A binder for this site on the ADF-H domain of Aedes aegypti twinfilin faces a mixed surface, where greasy side chains sit beside charged ones. Covering the first kind is favorable, but stripping water from the second costs energy.

Target: GINCPISDPTSQALIDMRRGAYNYLQFRIDLEEEKIHVVNAANIDILKLPSQIPKDHARYHLYLFKHQHEGNHLDSVVFVYSMPGYTCSIRERMMYSSCKGPFSATIEKHGIEITKKIEIDNGEELTEEFIYEELH

Starting minibinder: NKAEEKIIKYFVNELKKAREELKKEFPKESPKIDELVEEAIELLIFYVKRFFKENEDNLSEEKIKEIIEEVREYTEPLIFILRDILEKLAQ

The predicted pose of the binder on its target:
């Protein structure tokens, strides 16, 4: 597989998320550099999560899903790989598929425990109900 | 060089075999399959040339074997990606 280093701002964003500054991070791979860059760091409501998913580019996402399950409050970090339909190049698909594992490991080395890894085609799939069902 | 050319020829042929199998599986998508496989071939050639360039000062038989295995690890995912695209188009 391809070992994709992360940019310094990406590393800082992961640290900031671990410390509670953000509940959402979005990342892109620069295909020529073969490097992962953070492109958004924010606090967003779950209802806005679907709208964060581009229709014409692959992306990785981290979302801190705060929810109730069987009477307990849970904080679950979901790692999402979004690959919209068939409009993206083979190169883009290859890079995101190949870097997904190593990047997940890098995220965990930054102290963020990934509860679930999810793959989606479009943002409409990424509802609160869908994420809940993937976790449980 | 000769090893580079042989490796390209071998793996391009593997992608061409996959092309024919995909056309049997998805006959209505035949023009799209040609387009996708051509893109995959271009990507394969790019990576093979890159691997040889990165190791041009140390092309032992052992290094060439490592390059072959690396290329194989790229080729298998390409075929999987092609099938995934076609399955979605056929729905």
């Amino acid at each position: 597989g391809i070992n994709c280093p992360i940019s310094d701002p990406t590393s800082q964003a992961l640290i900031d998320m671990r410390r509670g500054a953000y509940n959402y991070l979005q990342f892109r791979i620069d295909l020529e550099e073969e490097k992962i860059h953070v492109v958004n760091a924010a606090n967003i409501d779950i209802l806005k999560l679907p709208s964060q998913i581009p229709k014409d580019h692959a992306r990785y996402h981290l979302y801190l899903f705060k929810h109730q399950h069987e009477g307990n409050h849970l904080d679950s970090v979901v790692f999402v790989y979004s690959m919209p339909g068939y409009t993206c190049s083979i190169r883009e698909r290859m890079m995101y598929s190949s870097c997904k594992g190593p990047f997940s490991a890098t995220i965990e080395k930054h102290g963020i425990e990934i509860t679930k890894k999810i793959e989606i085609d479009n943002g409409e799939e990424l509802t609160e109900e869908f994420i809940y069902e993937e976790l449980h | 060089n000769k090893a580079e050319e042989k490796i390209i020829k071998y793996f391009v042929n593997e992608l061409k075999k996959a092309r024919e199998e995909l056309k049997k599986e998805f006959p209505k998508e035949s023009p799209k399959i040609d387009e996708l496989v051509e893109e995959a071939i271009e990507l394969l050639i790019f990576y093979v040339k890159r691997f040889f360039k990165e190791n041009e000062d140390n092309l032992s038989e052992e290094k060439i074997k490592e390059i072959i295995e690396e290329v194989r690890e790229y080729t298998e995912p390409l075929i999987f990606i092609l099938r995934d695209i076609l399955e979605k188009l056929a729905q």

Helices 2 and 3 of the 91-residue binder lie against a target helix carrying I90, R91, R93 and M94. All structures and effects here are computed by structure prediction, and none is measured in a lab. Each variant is built from and compared with the reference, the best design so far. Mutations always refer to the binder.

What does R50→K/I81→F do? R50, on helix 2, forms a salt bridge with target E34, and I81, on helix 3, rests against target R93 and M94.

Prediction: Binding is expected to diminish, and the variant cannot be placed reliably on the target. Lysine keeps the charge, so the bulky phenylalanine is the likelier cause, though this pair cannot establish that.

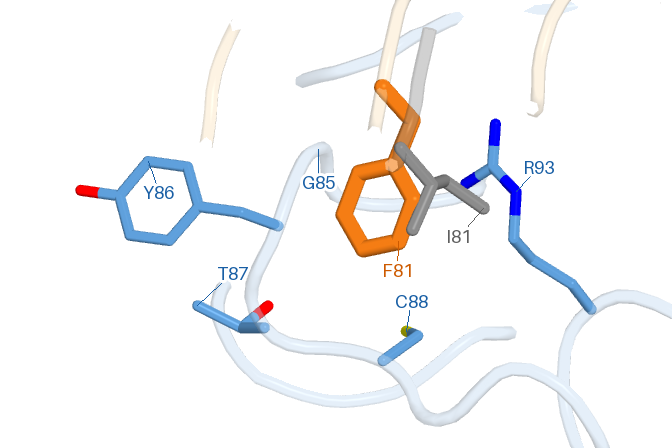
I81→F with the old binder overlaid on the new pose, showing the old side chain in gray, the new one in orange, and target residues including Y86 and R93 in blue. Throughout, dashed lines are the polar contacts of just the one model drawn; some don't hold up in repeat predictions, and the text doesn't count them.

How does I81→Q/K88→Q fare? Both are on helix 3, where I81 touches target R93 and M94 and K88 pairs with target D121.

Prediction: Computed affinity falls steeply, and no dependable complex emerges. A polar amide replaces a greasy contact while a charged partner disappears, and either change could be costly.

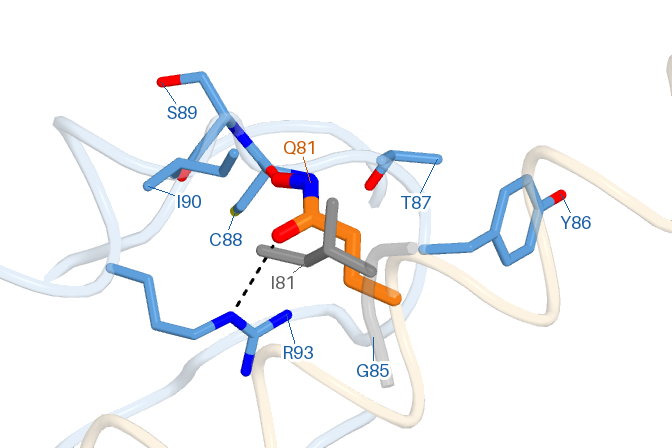
I81→Q near target Y86, I90 and R93, with the old binder overlaid on the new pose.

What happens with L43→W/Y74→W? L43, on helix 2, contacts target I90, R91 and M94, while Y74, on helix 3, contacts target I2 and M94.

Prediction: The pair is predicted to be strongly deleterious, leaving the binding mode uncertain. Position 43 faces the middle of the site, where tryptophan may simply not fit.

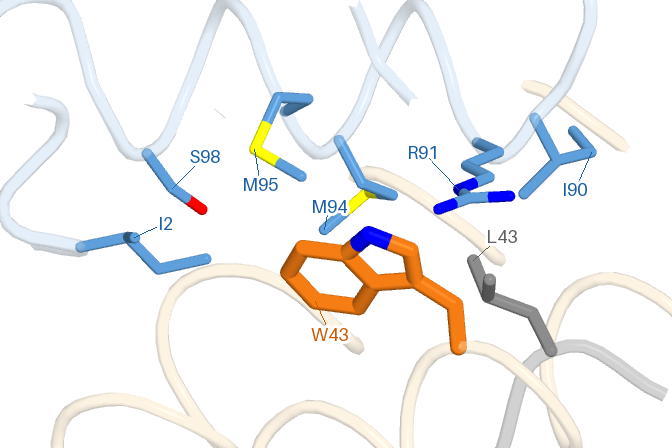
L43→W among target I90, R91 and M94.

What about R50→Y/E73→K? R50 pairs with target E34, whereas E73, on helix 3, has no consistent partner on the target.

Prediction: Modelled binding is reduced. Y50 lies against target I2 and E34 and hydrogen-bonds to the backbone of target N3, while K73 stays unengaged. Nearby binder residues gain contacts, but at the far end K88 and L89 lose target D121 and Y86. The new packing apparently does not repay the lost salt bridges.

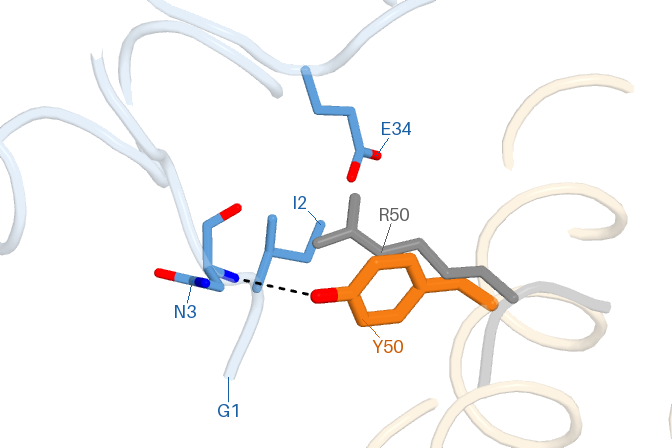
R50→Y beside target I2, N3 and E34, with the old binder superposed on the new pose.

What is the effect of E39→S/I85→E? E39, on helix 2, touches target I90 and hydrogen-bonds to its backbone. I85, on helix 3, leans on target R93.

Prediction: Expected affinity falls sharply, with no trustworthy docking. Serine may be too short to cover I90, and glutamate may put charge where nonpolar packing is needed.

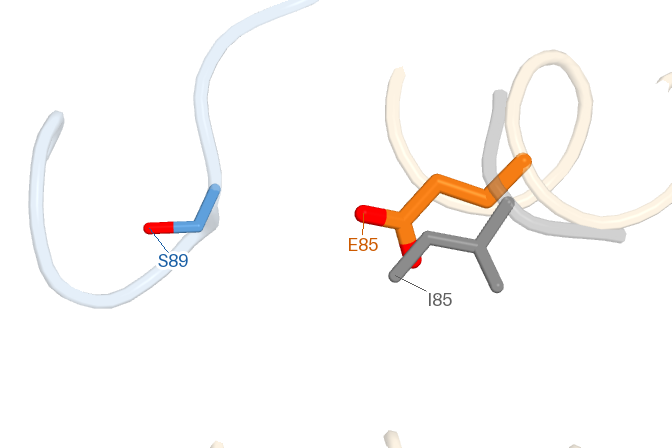
I85→E near target S89, with the old binder overlaid on the new pose.

Does K6→L/L78→A matter? K6, on helix 1, makes no lasting target contact, and L78, on helix 3, only grazes target I90 and M94.

Prediction: These mutations are predicted to diminish binding greatly, and the binder finds no clear placement. The old contacts do not explain this. Perhaps L78 supports the packing between the binder's own helices.

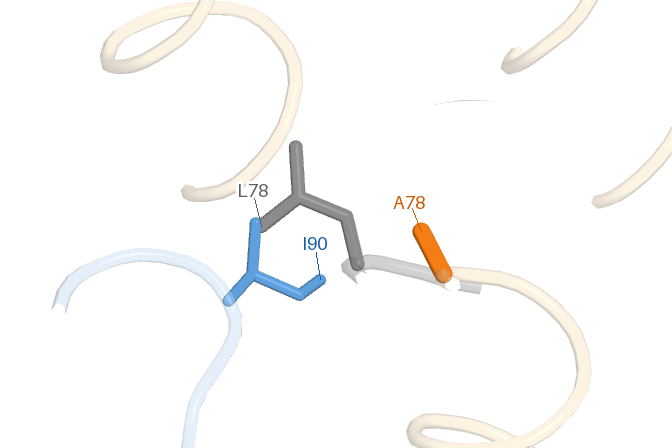
L78→A near target I90, with the old binder superposed on the new pose.

How does Y74→W/P77→Y compare? Both helix 3 residues touch target M94, and Y74 also reaches target I2.

Prediction: Computed binding is essentially unchanged, so the starting design remains the reference. W74 keeps both partners, and Y77 touches M94 and hydrogen-bonds to target S97. Contacts lost by binder L43, I85 and L89 may offset the gains. Since W74 is tolerated here, W43 becomes the main suspect in the double-tryptophan variant.

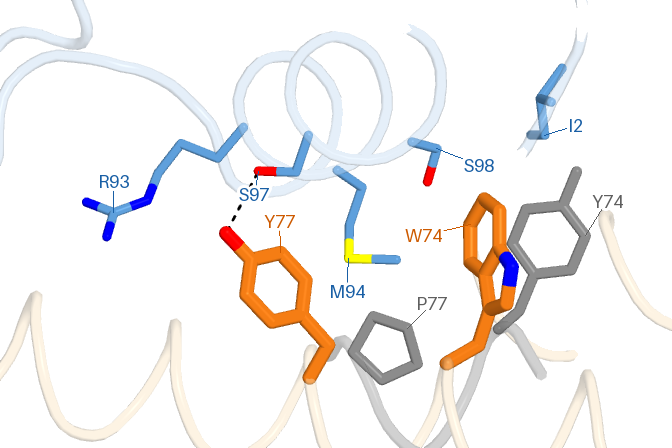
Y74→W/P77→Y with target I2, M94 and S97.

What follows from L43→V/F46→E? L43 contacts target I90, R91 and M94, and F46, a turn along helix 2, lies against R91.

Prediction: The pair is predicted to boost binding and becomes the reference. E46 forms a salt bridge with R91, the only partner V43 retains. Binder Y47 replaces Y74 against target I2, and binder E70 hydrogen-bonds to the backbone of target G1. Giving the arginine a countercharge plausibly helps, although the two mutations are not separated here.

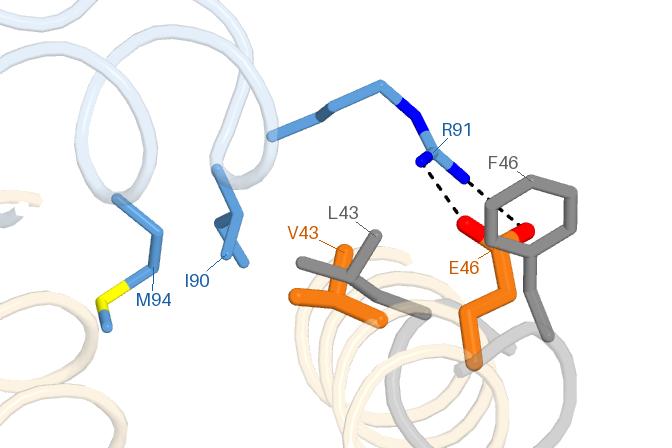
L43→V/F46→E facing target I90, R91 and M94.

What does Y74→F/P77→I change? In this reference, both residues rest on target M94.

Prediction: The variant is predicted to be roughly neutral and is not kept. Both replacements still touch M94, and F74 also reaches target I2. This patch seems to accept several hydrophobic shapes, with little need for the tyrosine hydroxyl.

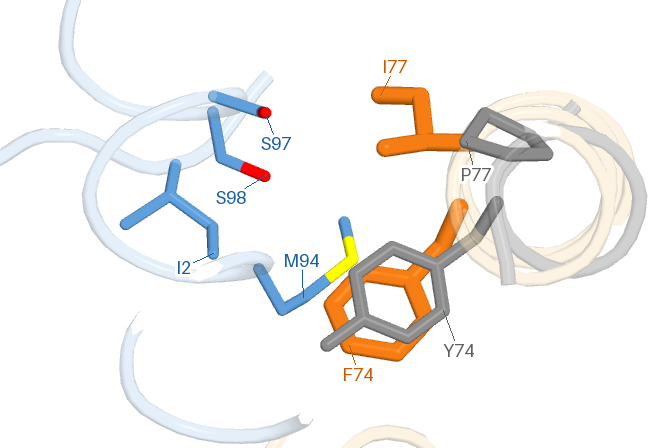
Y74→F/P77→I beside target I2, M94 and S97.

How does the interface respond to L36→D/R50→K? On helix 2, L36 covers target I90 and R50 pairs with target E34.

Prediction: Modelled affinity falls a long way, and the complex is too uncertain to read. Aspartate is a poor partner for isoleucine, so burying its charge probably costs more than exchanging one basic residue for another.

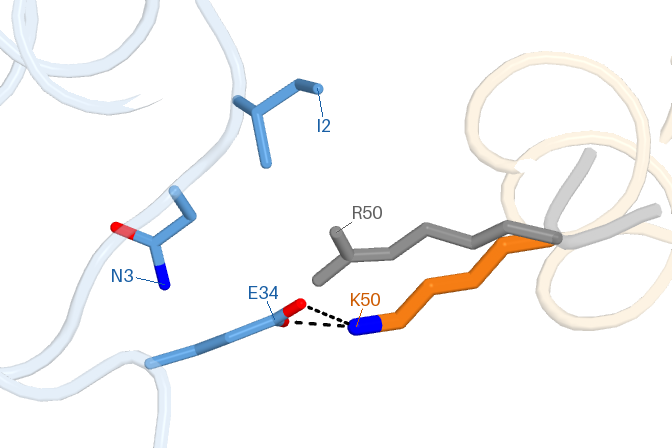
R50→K near target I2, N3 and E34.

And R50→K/P77→L? The starting contacts are R50 with target E34 and P77 with target M94.

Prediction: Computed binding is improved, and both mutations enter the reference. K50 keeps the salt bridge and also packs against E34, while L77 spans target M94 and S97. Leucine may cover this patch better and suits a helix better than proline. K50 is evidently tolerated, which points to F81 and D36 in the earlier losses.

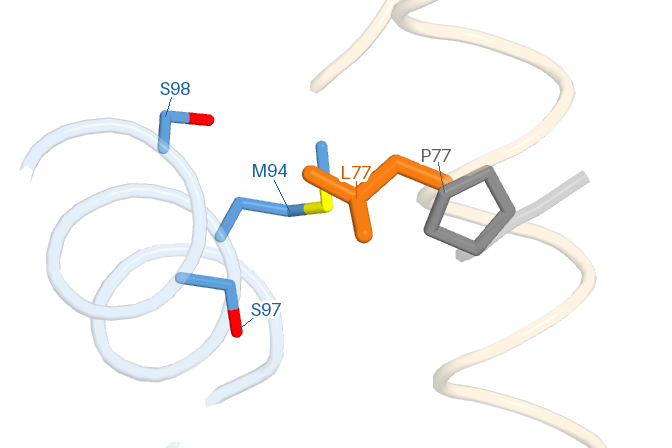
P77→L beside target M94, S97 and S98.

What comes of V43→L/L89→K? V43 touches target R91, and L89, near the end of helix 3, touches Y86 in a target loop.

Prediction: Expected affinity rises slightly, making this the reference. The restored L43 reaches target I90 as well as R91, and K89 stays against Y86. Binder L82 also meets I90, though E39 loses its backbone hydrogen bond. Fuller coverage of I90 may help, as may a lysine that can pack while leaving its charge in water.

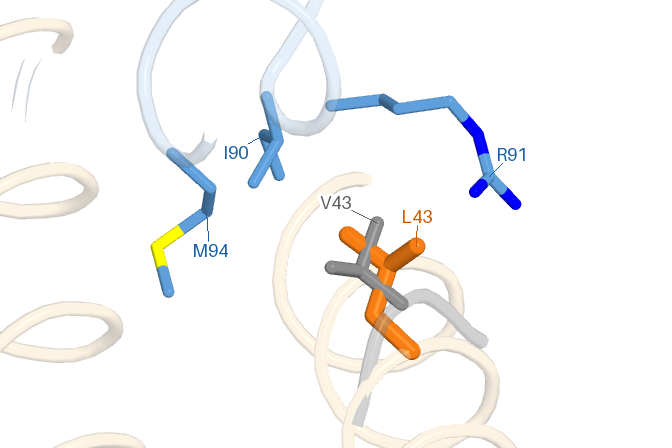
V43→L among target I90, R91 and M94.

Where does L36→Y/K88→G lead? L36 sits on target I90, and K88 pairs with target D121 while lying near the like charge of target R93.

Prediction: This pair is predicted to be deleterious and is dropped. Y36 still contacts I90, but G88 only brushes target Y86, and binder K89 loses that ring. Losing the salt bridge and loosening the helix with glycine may outweigh any relief of repulsion, though Y36 could contribute.

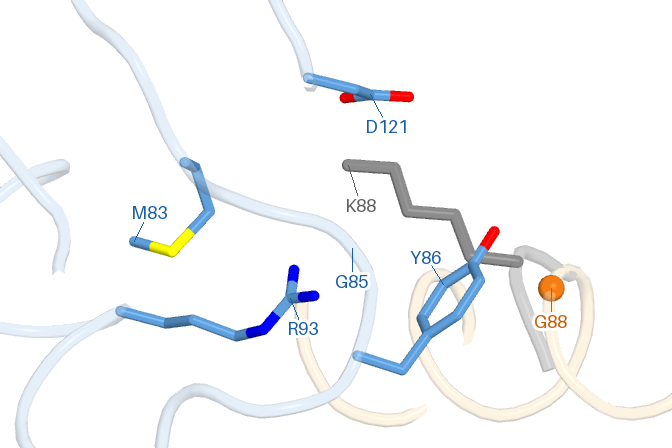
K88→G near target Y86, R93 and D121.

What happens on reverting E46→F/K89→L? E46 pairs with target R91, and K89 rests against target Y86.

Prediction: Modelled binding is reduced, so the reference stands. L89 still touches Y86, but F46 has no stable target contact. The missing R91 salt bridge is the likeliest cause, although neither reversion is tested alone.

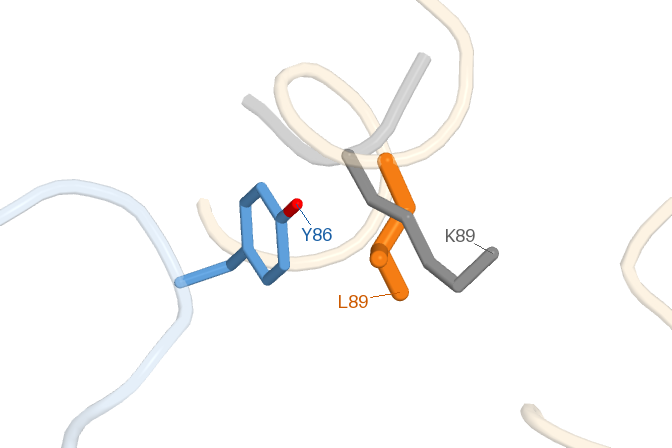
K89→L beside target Y86.

The best design overall carries F46→E/R50→K/P77→L/L89→K, with leucine back at position 43. Its predicted binding is greatly improved over the start, and its interface is modelled with moderate confidence.

Final design: NKAEEKIIKYFVNELKKAREELKKEFPKESPKIDELVEEAIELLIEYVKKFFKENEDNLSEEKIKEIIEEVREYTELLIFILRDILEKKAQ

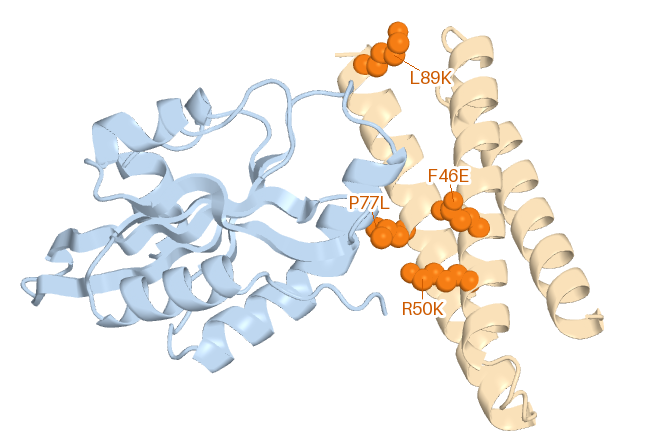
The final complex, with the target pale blue, the binder pale orange and side chains that differ from the start as orange spheres.

The predictions favor a hydrophobic center bordered by complementary charges. Binder L36, L43 and L82 cover target I90, while Y74, L77, L78 and I81 surround target M94, and I85 lies along target R93. Medium-sized aliphatic side chains suit most of these positions, with room for various aromatics at 74 and some latitude at 77.

Around that center, the favored design has an acid at 46 for target R91, a base at 50 for target E34, and lysine at 88 for target D121. Binder D84 also pairs with target R93, and K89 rests on target Y86.

Because the mutations come in pairs, individual blame remains an inference. The predictions nonetheless argue against large aromatics at 43 or 81, acidic or amide side chains at the greasy positions 36, 81 and 85, shortening E39 or L78, and giving up a salt bridge for extra packing.